Researcher: The target is an SCP domain-containing protein from Cellulomonas triticagri: MQAYGVGGLGAAVNAARANAGLPALSVSGSSNLQDHAAAMAAAGSIWHGGSDHIVGWVQPVSDSQMIQAYLNSPGHRAWILKEGKSSVSIGAVTINGRLYTAMRFS

The starting nanobody, numbered sequentially along its chain, is: QVQLVESGGGSVQAGGSLRLSCAASGSTFSILTMGWFRQAPGKEREGVAALNVRGGGTYYANSVKGRFTVSLDNAKNTVYLQMNSLKPEDTALYYCAAHRNRNGTEPEPDDYDYWGQGTQVTVSA

A model of the two together, with the target as the first chain:
């Protein structure tokens, strides 16, 4: 499995926010979220690492498809489009053509 | 139109096991995700486990991870929930649910198009 860059994922989050008239978030990696994304990828399963983040996967690997999968779920869309947030931390890993992500909004 | 029928619920002592089944019938060719939800009295319905029916990833709630296993018998259009090391807090009405979209995220009730009637699981201390 490979660590996956978070900049494109962050840009896709900010594109969705811009379309909703919301300010862009600062985008960063997080070693805790990176470790969690790696654990999910190794297990072939997703689960929450904490109550304040969202988790997901897509295949094939695509920044925009990952964000669209979150936006297609009303609860996850609410996190991406939440007002009063200034940053998003992302962990991301690929394995066998699948992208796993964990994101925390703060 | 899709119908989901759960079975396998019942009463068990803590530490015991049950296996729930959910048979899907009707226009099942469009179903891409099947999952299990549960609702305890006075609580909101919560996602327990889910899988992508075309060999994709799975989901487990933290409270059941390592104890419950979701699996699929494609030939029978049937999803199973193997529940091991059961605890009294697992007591709930368990629902099978399905939707057409690939489930790349944790299950939320509003994502699911089709629901079964539920099967009761009761775990005694």
């Amino acid at each position: 499995m490979q660590a996956y860059g978070v900049g494109g994922l962050g840009a896709a989050v900010n594109a969705a926010r811009a379309n909703a008239g919301l300010p862009a978030l600062s985008v960063s990696g997080s070693s805790n979220l990176q470790d969690h994304a790696a654990a999910m990828a190794a297990a072939g399963s997703i689960w929450h690492g904490g109550s304040d983040h969202i988790v997901g996967w897509v295949q094939p690997v695509s920044d925009s498809q990952m964000i669209q999968a979150y936006l297609n779920s009303p609860g996850h869309r609410a996190w991406i489009l939440k007002e009063g947030k200034s940053s998003v931390s992302i962990g991301a890993v690929t394995i066998n053509g699948r992208l796993y992500t964990a994101m925390r909004f703060s | 139109q899709v119908q989901l029928v759960e079975s396998g619920g019942g009463s068990v002592q803590a530490g015991g096991s049950l296996r729930l089944s959910c048979a899907a019938s009707g226009s099942t060719f469009s179903i891409l995700t099947m999952g299990w939800f549960r609702q305890a009295p006075g609580k909101e319905r919560e996602g327990v486990a889910a899988l992508n029916v075309r060999g994709g990833g799975t989901y487990y709630a933290n409270s059941v991870k390592g104890r419950f296993t979701v699996s699929l018998d494609n030939a029978k259009n049937t999803v199973y929930l193997q529940m091991n090391s059961l605890k009294p807090e697992d007591t709930a009405l368990y629902y099978c649910a399905a939707h057409r979209n690939r489930n790349g995220t944790e299950p939320e009730p509003d994502d699911y198009d089709y629901w079964g009637q539920g099967t009761q699981v009761t775990v005694s201390a």

Modeller: All structures and effects discussed here are computed, and none is measured by experiment.

Researcher: What happens with E108D and D111L in CDR3?

Modeller: Predicted binding is greatly reduced. Glu108 originally hydrogen-bonds to the backbone of target Gly75 and rests against His76, while Asp111 hydrogen-bonds to target Ser73. Aspartate has less reach, and leucine's side chain cannot hydrogen-bond. The variant has no reliable placement on the target, and either replacement could be responsible.

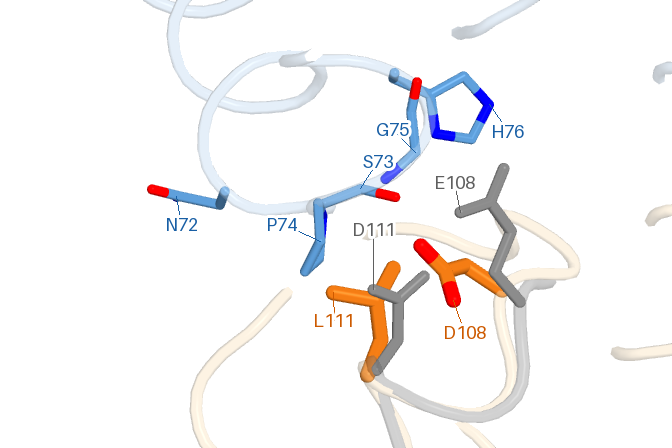
E108D and D111L are overlaid on the earlier pose near target Ser73, Gly75 and His76, with old side chains gray, new ones orange and target residues blue. In every panel, a dashed line is a polar contact in that particular model; the text goes by what most predictions agree on, which may be fewer bonds.

Researcher: And T58I in CDR2, with G104R in CDR3?

Modeller: This is expected to be a much weaker binder. Thr58 pairs its backbone with target Gly44 and Ile46 and hydrogen-bonds to Ser45; Gly104 pairs with the backbone of target Trp57. With both sites altered, the binding position becomes uncertain, and I cannot divide the blame.

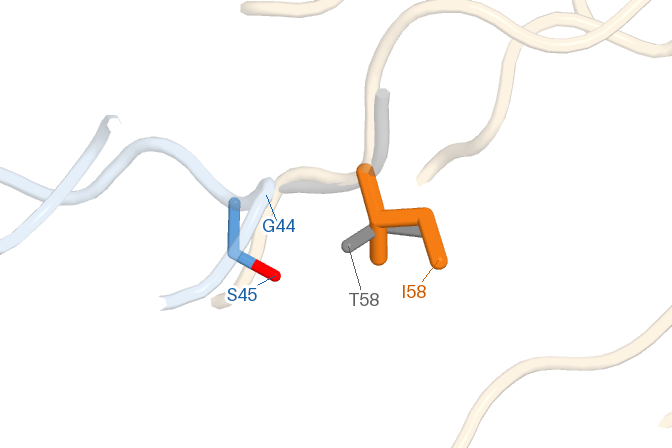
T58I is superimposed on the earlier pose beside target Gly44 and Ser45.

Researcher: What about N103F and D111E, both in CDR3?

Modeller: Predicted binding is sharply reduced, with no dependable pose. Asn103 only grazes target Trp57 to begin with. Phenylalanine may be too bulky there, or the longer glutamate may misplace the group that bonds to target Ser73.

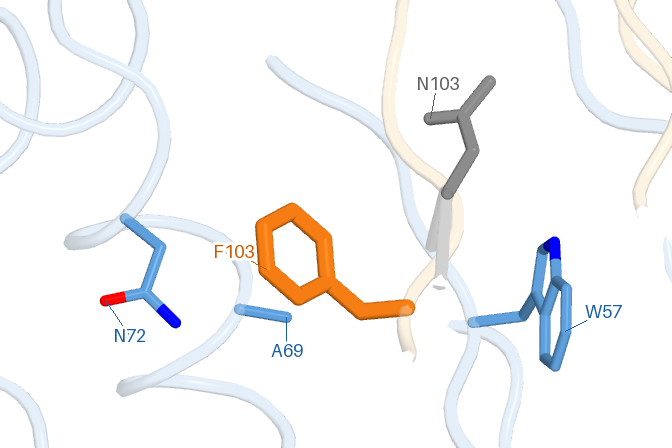
N103F is overlaid on the earlier pose near target Trp57, Ala69 and Asn72.

Researcher: How does G104Y fare alone?

Modeller: It is expected to be a far weaker binder, and its placement is unclear. Glycine has no side chain and allows unusual backbone angles, so I infer that either property helps it pair with target Trp57.

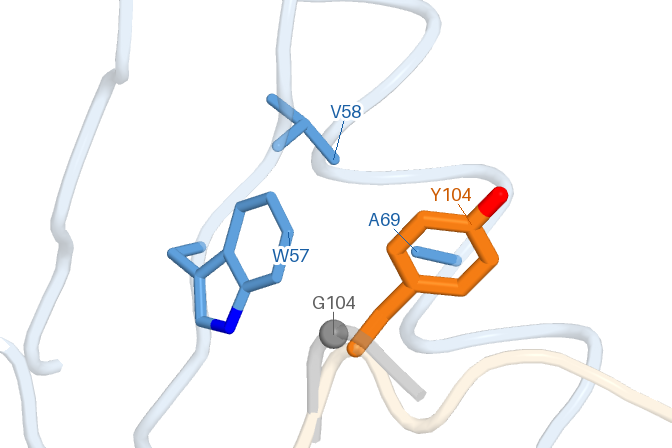
G104Y is shown with target Trp57, Val58 and Ala69.

Researcher: What do G55L and T58N do in CDR2?

Modeller: Predicted binding is essentially unchanged. Gly55 scarcely reaches target Arg98, whereas Leu55 lies against target Trp57 and bonds to Arg98 through its backbone, as binder Gly56 now does too. Binder Tyr59 also picks up target Trp47. Asn58 keeps the backbone pairing but loses the hydrogen bond to target Ser45. Gains and losses may cancel, and the starting design remains the running best.

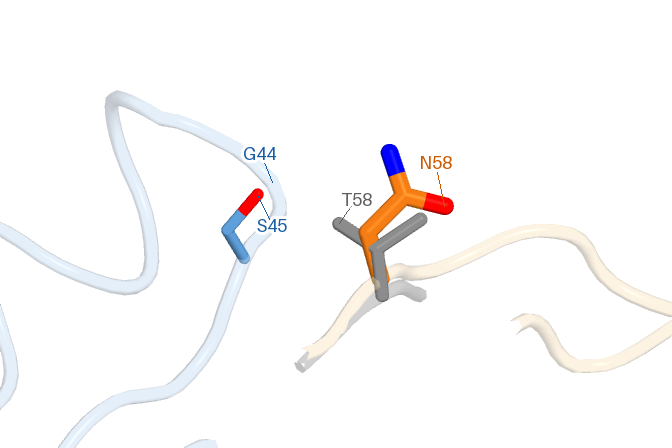
T58N is shown beside target Gly44 and Ser45.

Researcher: And G104P with E106N, in CDR3?

Modeller: Predicted binding is heavily reduced, and no convincing pose emerges. Proline is rigid and lacks a backbone NH, which could disrupt pairing with target Trp57. Asparagine is shorter than Glu106, which hydrogen-bonds to target His48 and His76. Either could account for the loss.

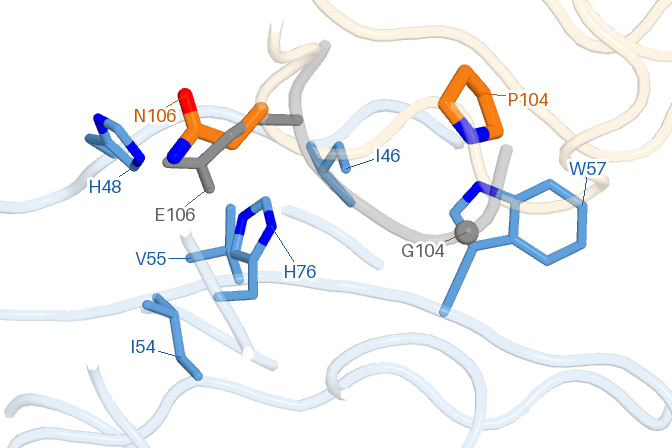
G104P and E106N are laid onto the earlier pose near target His48, Trp57 and His76.

Researcher: What does E106G do by itself?

Modeller: It is expected to be a much weaker binder, without a trustworthy pose. Glycine removes the carboxylate that engages both target histidines and may loosen the loop, suggesting that Glu106 is an anchor.

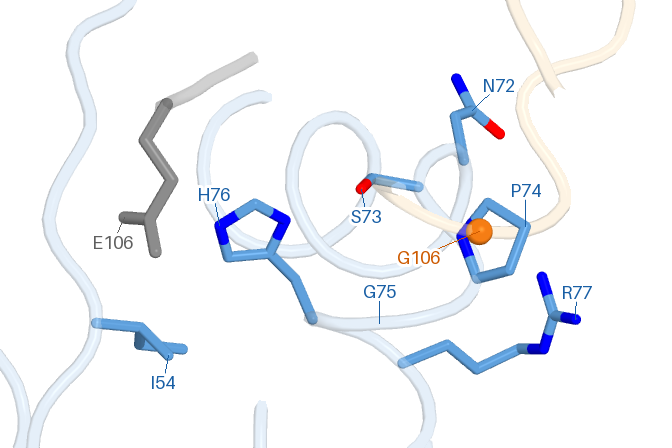
E106G is superimposed on the earlier pose near target Ile54, Ser73 and His76.

Researcher: How about G104Y combined with T105S?

Modeller: Predicted binding is again greatly reduced, and the placement is uncertain. Thr105 sits against target Ala69, Tyr70 and His76, and serine offers one methyl group less. Since G104Y is damaging alone, this says little about serine.

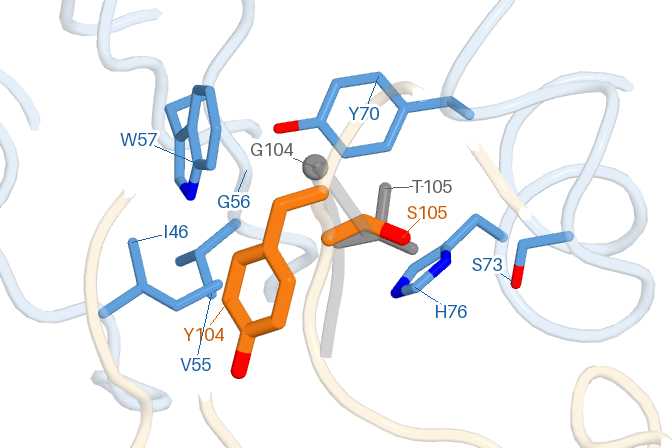
G104Y and T105S are shown with target Trp57, Tyr70 and His76.

Researcher: And T105L, in CDR3?

Modeller: This variant is expected to be a much stronger binder and becomes the running best. Leu105 keeps contact with target Tyr70 and His76, though not Ala69. Elsewhere, binder Gly56 gains a backbone bond to target Arg98, and Glu106 lets go of His76. The contacts alone do not explain the gain, but a larger nonpolar side chain plausibly fits those rings better.

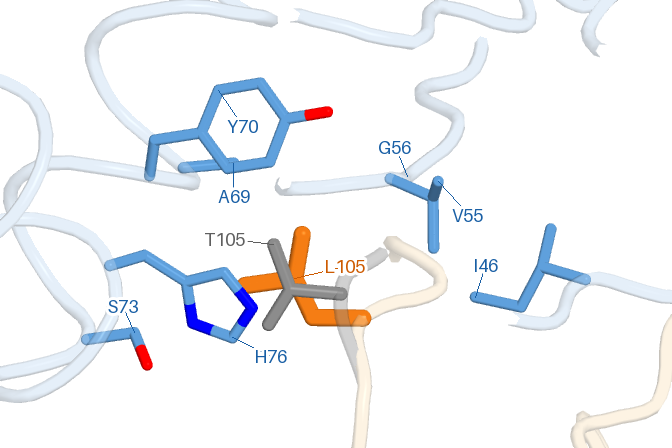
T105L is shown among target Ala69, Tyr70 and His76.

Researcher: What follows from adding T58K and N103V?

Modeller: Predicted binding is strongly reduced, leaving no credible pose. In the running best, Thr58 hydrogen-bonds to target Ser45 and Asn103 touches target Ala69. Long, charged lysine or branched, nonpolar valine could be the misfit.

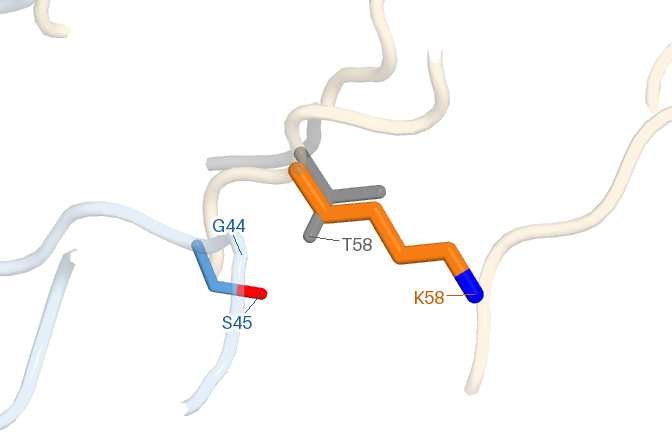
T58K is shown next to target Gly44 and Ser45.

Researcher: What about G55A in CDR2 and D113E in CDR3?

Modeller: Predicted binding is improved, and both carry forward. Where glycine hardly meets the target, Ala55 rests on Trp57 and makes a backbone hydrogen bond to Arg98. Binder position 113 has no lasting contact with either side chain. Alanine is the more visible explanation, but its effect is not isolated.

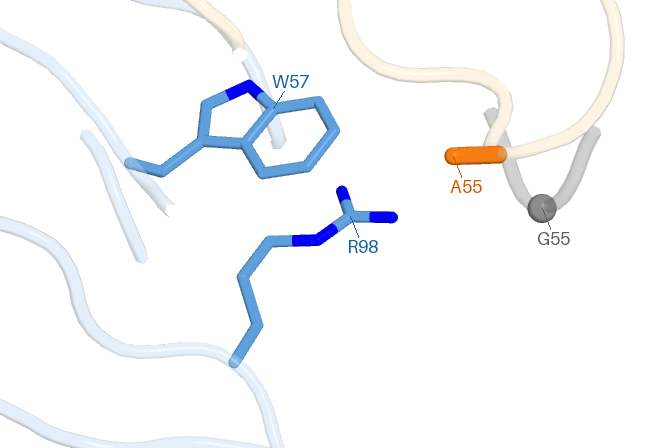
G55A is shown with target Trp57 and Arg98.

Researcher: How does T58I do on its own?

Modeller: It is expected to be a far weaker binder than the running best. Ile58 preserves backbone pairing with target Gly44 and Ile46, but only touches Ser45, losing the hydrogen bonds to it. Both side chains are branched, so threonine's hydroxyl probably matters. Asparagine, tolerated earlier alongside G55L, is at least small and polar.

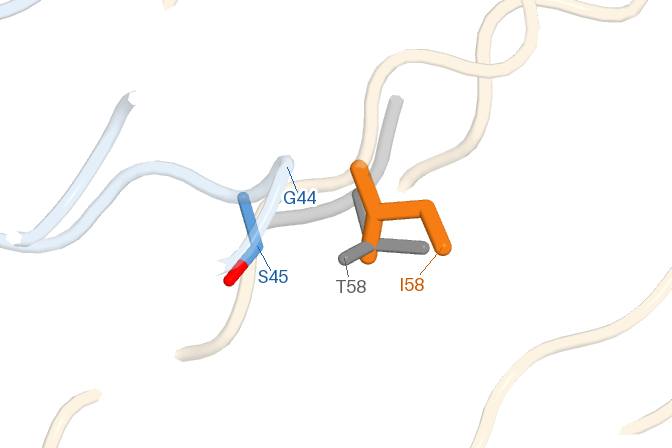
T58I is shown beside target Gly44 and Ser45.

Researcher: And H99N, in CDR3?

Modeller: Predicted binding is improved, making this the running best. Neither residue touches the target consistently, so contacts give no explanation. An effect on loop shape is possible.

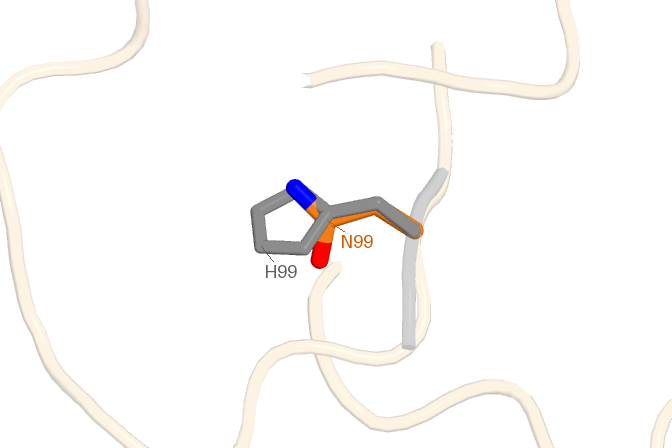
H99N is shown with no target residue close enough to draw.

Researcher: What of V53I in CDR2 and Y112M in CDR3?

Modeller: The variant is expected to be a stronger binder, and both replacements join the running best. Neither position holds a steady contact with the target, before or after. Packing within the nanobody might change, but I cannot credit either one individually.

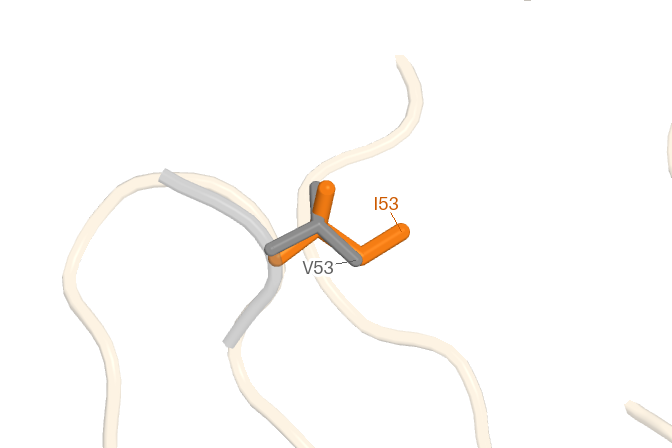
V53I is shown without any target residue in drawing range.

Researcher: What does G57E do in CDR2?

Modeller: Predicted binding is greatly reduced. Binder Gly57 only brushes target Gly44 and Arg98. Glu57 touches both, along with target Trp57, forms a salt bridge with Arg98, and hydrogen-bonds to target Tyr100 and the Ser45 backbone. However, binder Ala55 and Gly56 lose their backbone bonds to Arg98. Glutamate may strain the turn or draw the arginine away, at a cost its new contacts do not repay.

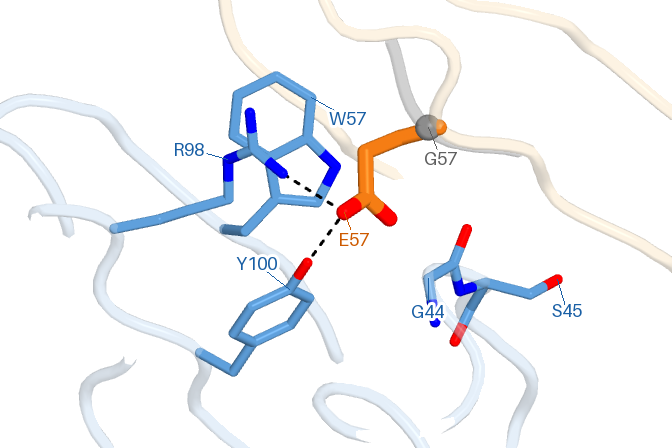
G57E is shown among target Gly44, Ser45, Trp57, Arg98 and Tyr100.

Researcher: And Y59M, also in CDR2?

Modeller: It is expected to be a much weaker binder. Methionine lies against target Ile46 just as tyrosine does, and binder Asn62 gains contact with target Trp47, but binder Gly56 loses its bond to Arg98. The rigid ring may support the loop better, though the contacts only partly explain so large a drop.

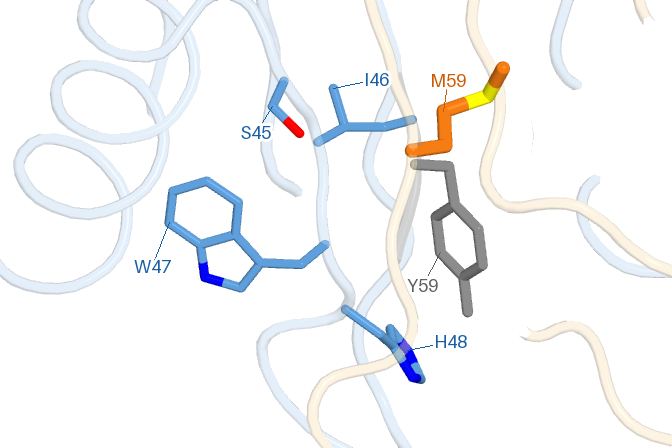
Y59M is shown near target Ser45, Ile46, Trp47 and His48.

Researcher: Which design is best overall?

Modeller: The one carrying V53I, G55A, H99N, T105L, Y112M and D113E. It has a confidently modelled interface and is expected to be a much stronger binder than the starting design. Its sequence is: QVQLVESGGGSVQAGGSLRLSCAASGSTFSILTMGWFRQAPGKEREGVAALNIRAGGTYYANSVKGRFTVSLDNAKNTVYLQMNSLKPEDTALYYCAANRNRNGLEPEPDDMEYWGQGTQVTVSA

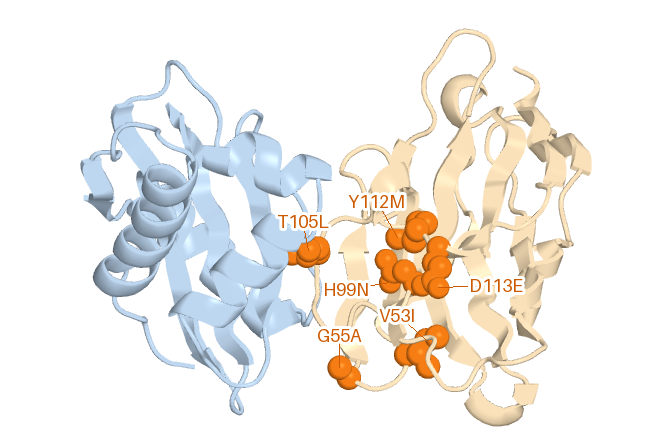
The final complex is shown with the target pale blue, the binder pale orange and side chains that differ from the start as orange spheres.

Researcher: What does this target want from a binder?

Modeller: The predictions favor backbone pairing at two sites: binder Thr58 and Tyr60 along target Gly44 and Ile46, and binder Gly104 against target Trp57. Around these, they favor a small polar side chain at binder position 58, tyrosine at 59 against target Ile46, nonpolar leucine at 105 against target Tyr70 and His76, and glutamate at 106 for target His48.

With less direct support, they favor keeping binder Glu108 and Asp111 for hydrogen bonds around target Ser73 and Gly75, and alanine at 55 beside target Trp57. Replacements away from the interface can also improve predicted binding.

They disfavor bulk at binder position 104, isoleucine at 58, methionine at 59 and removing the side chain at 106. They also disfavor glutamate at 57, whose salt bridge comes with the loss of the loop's backbone bonds to target Arg98.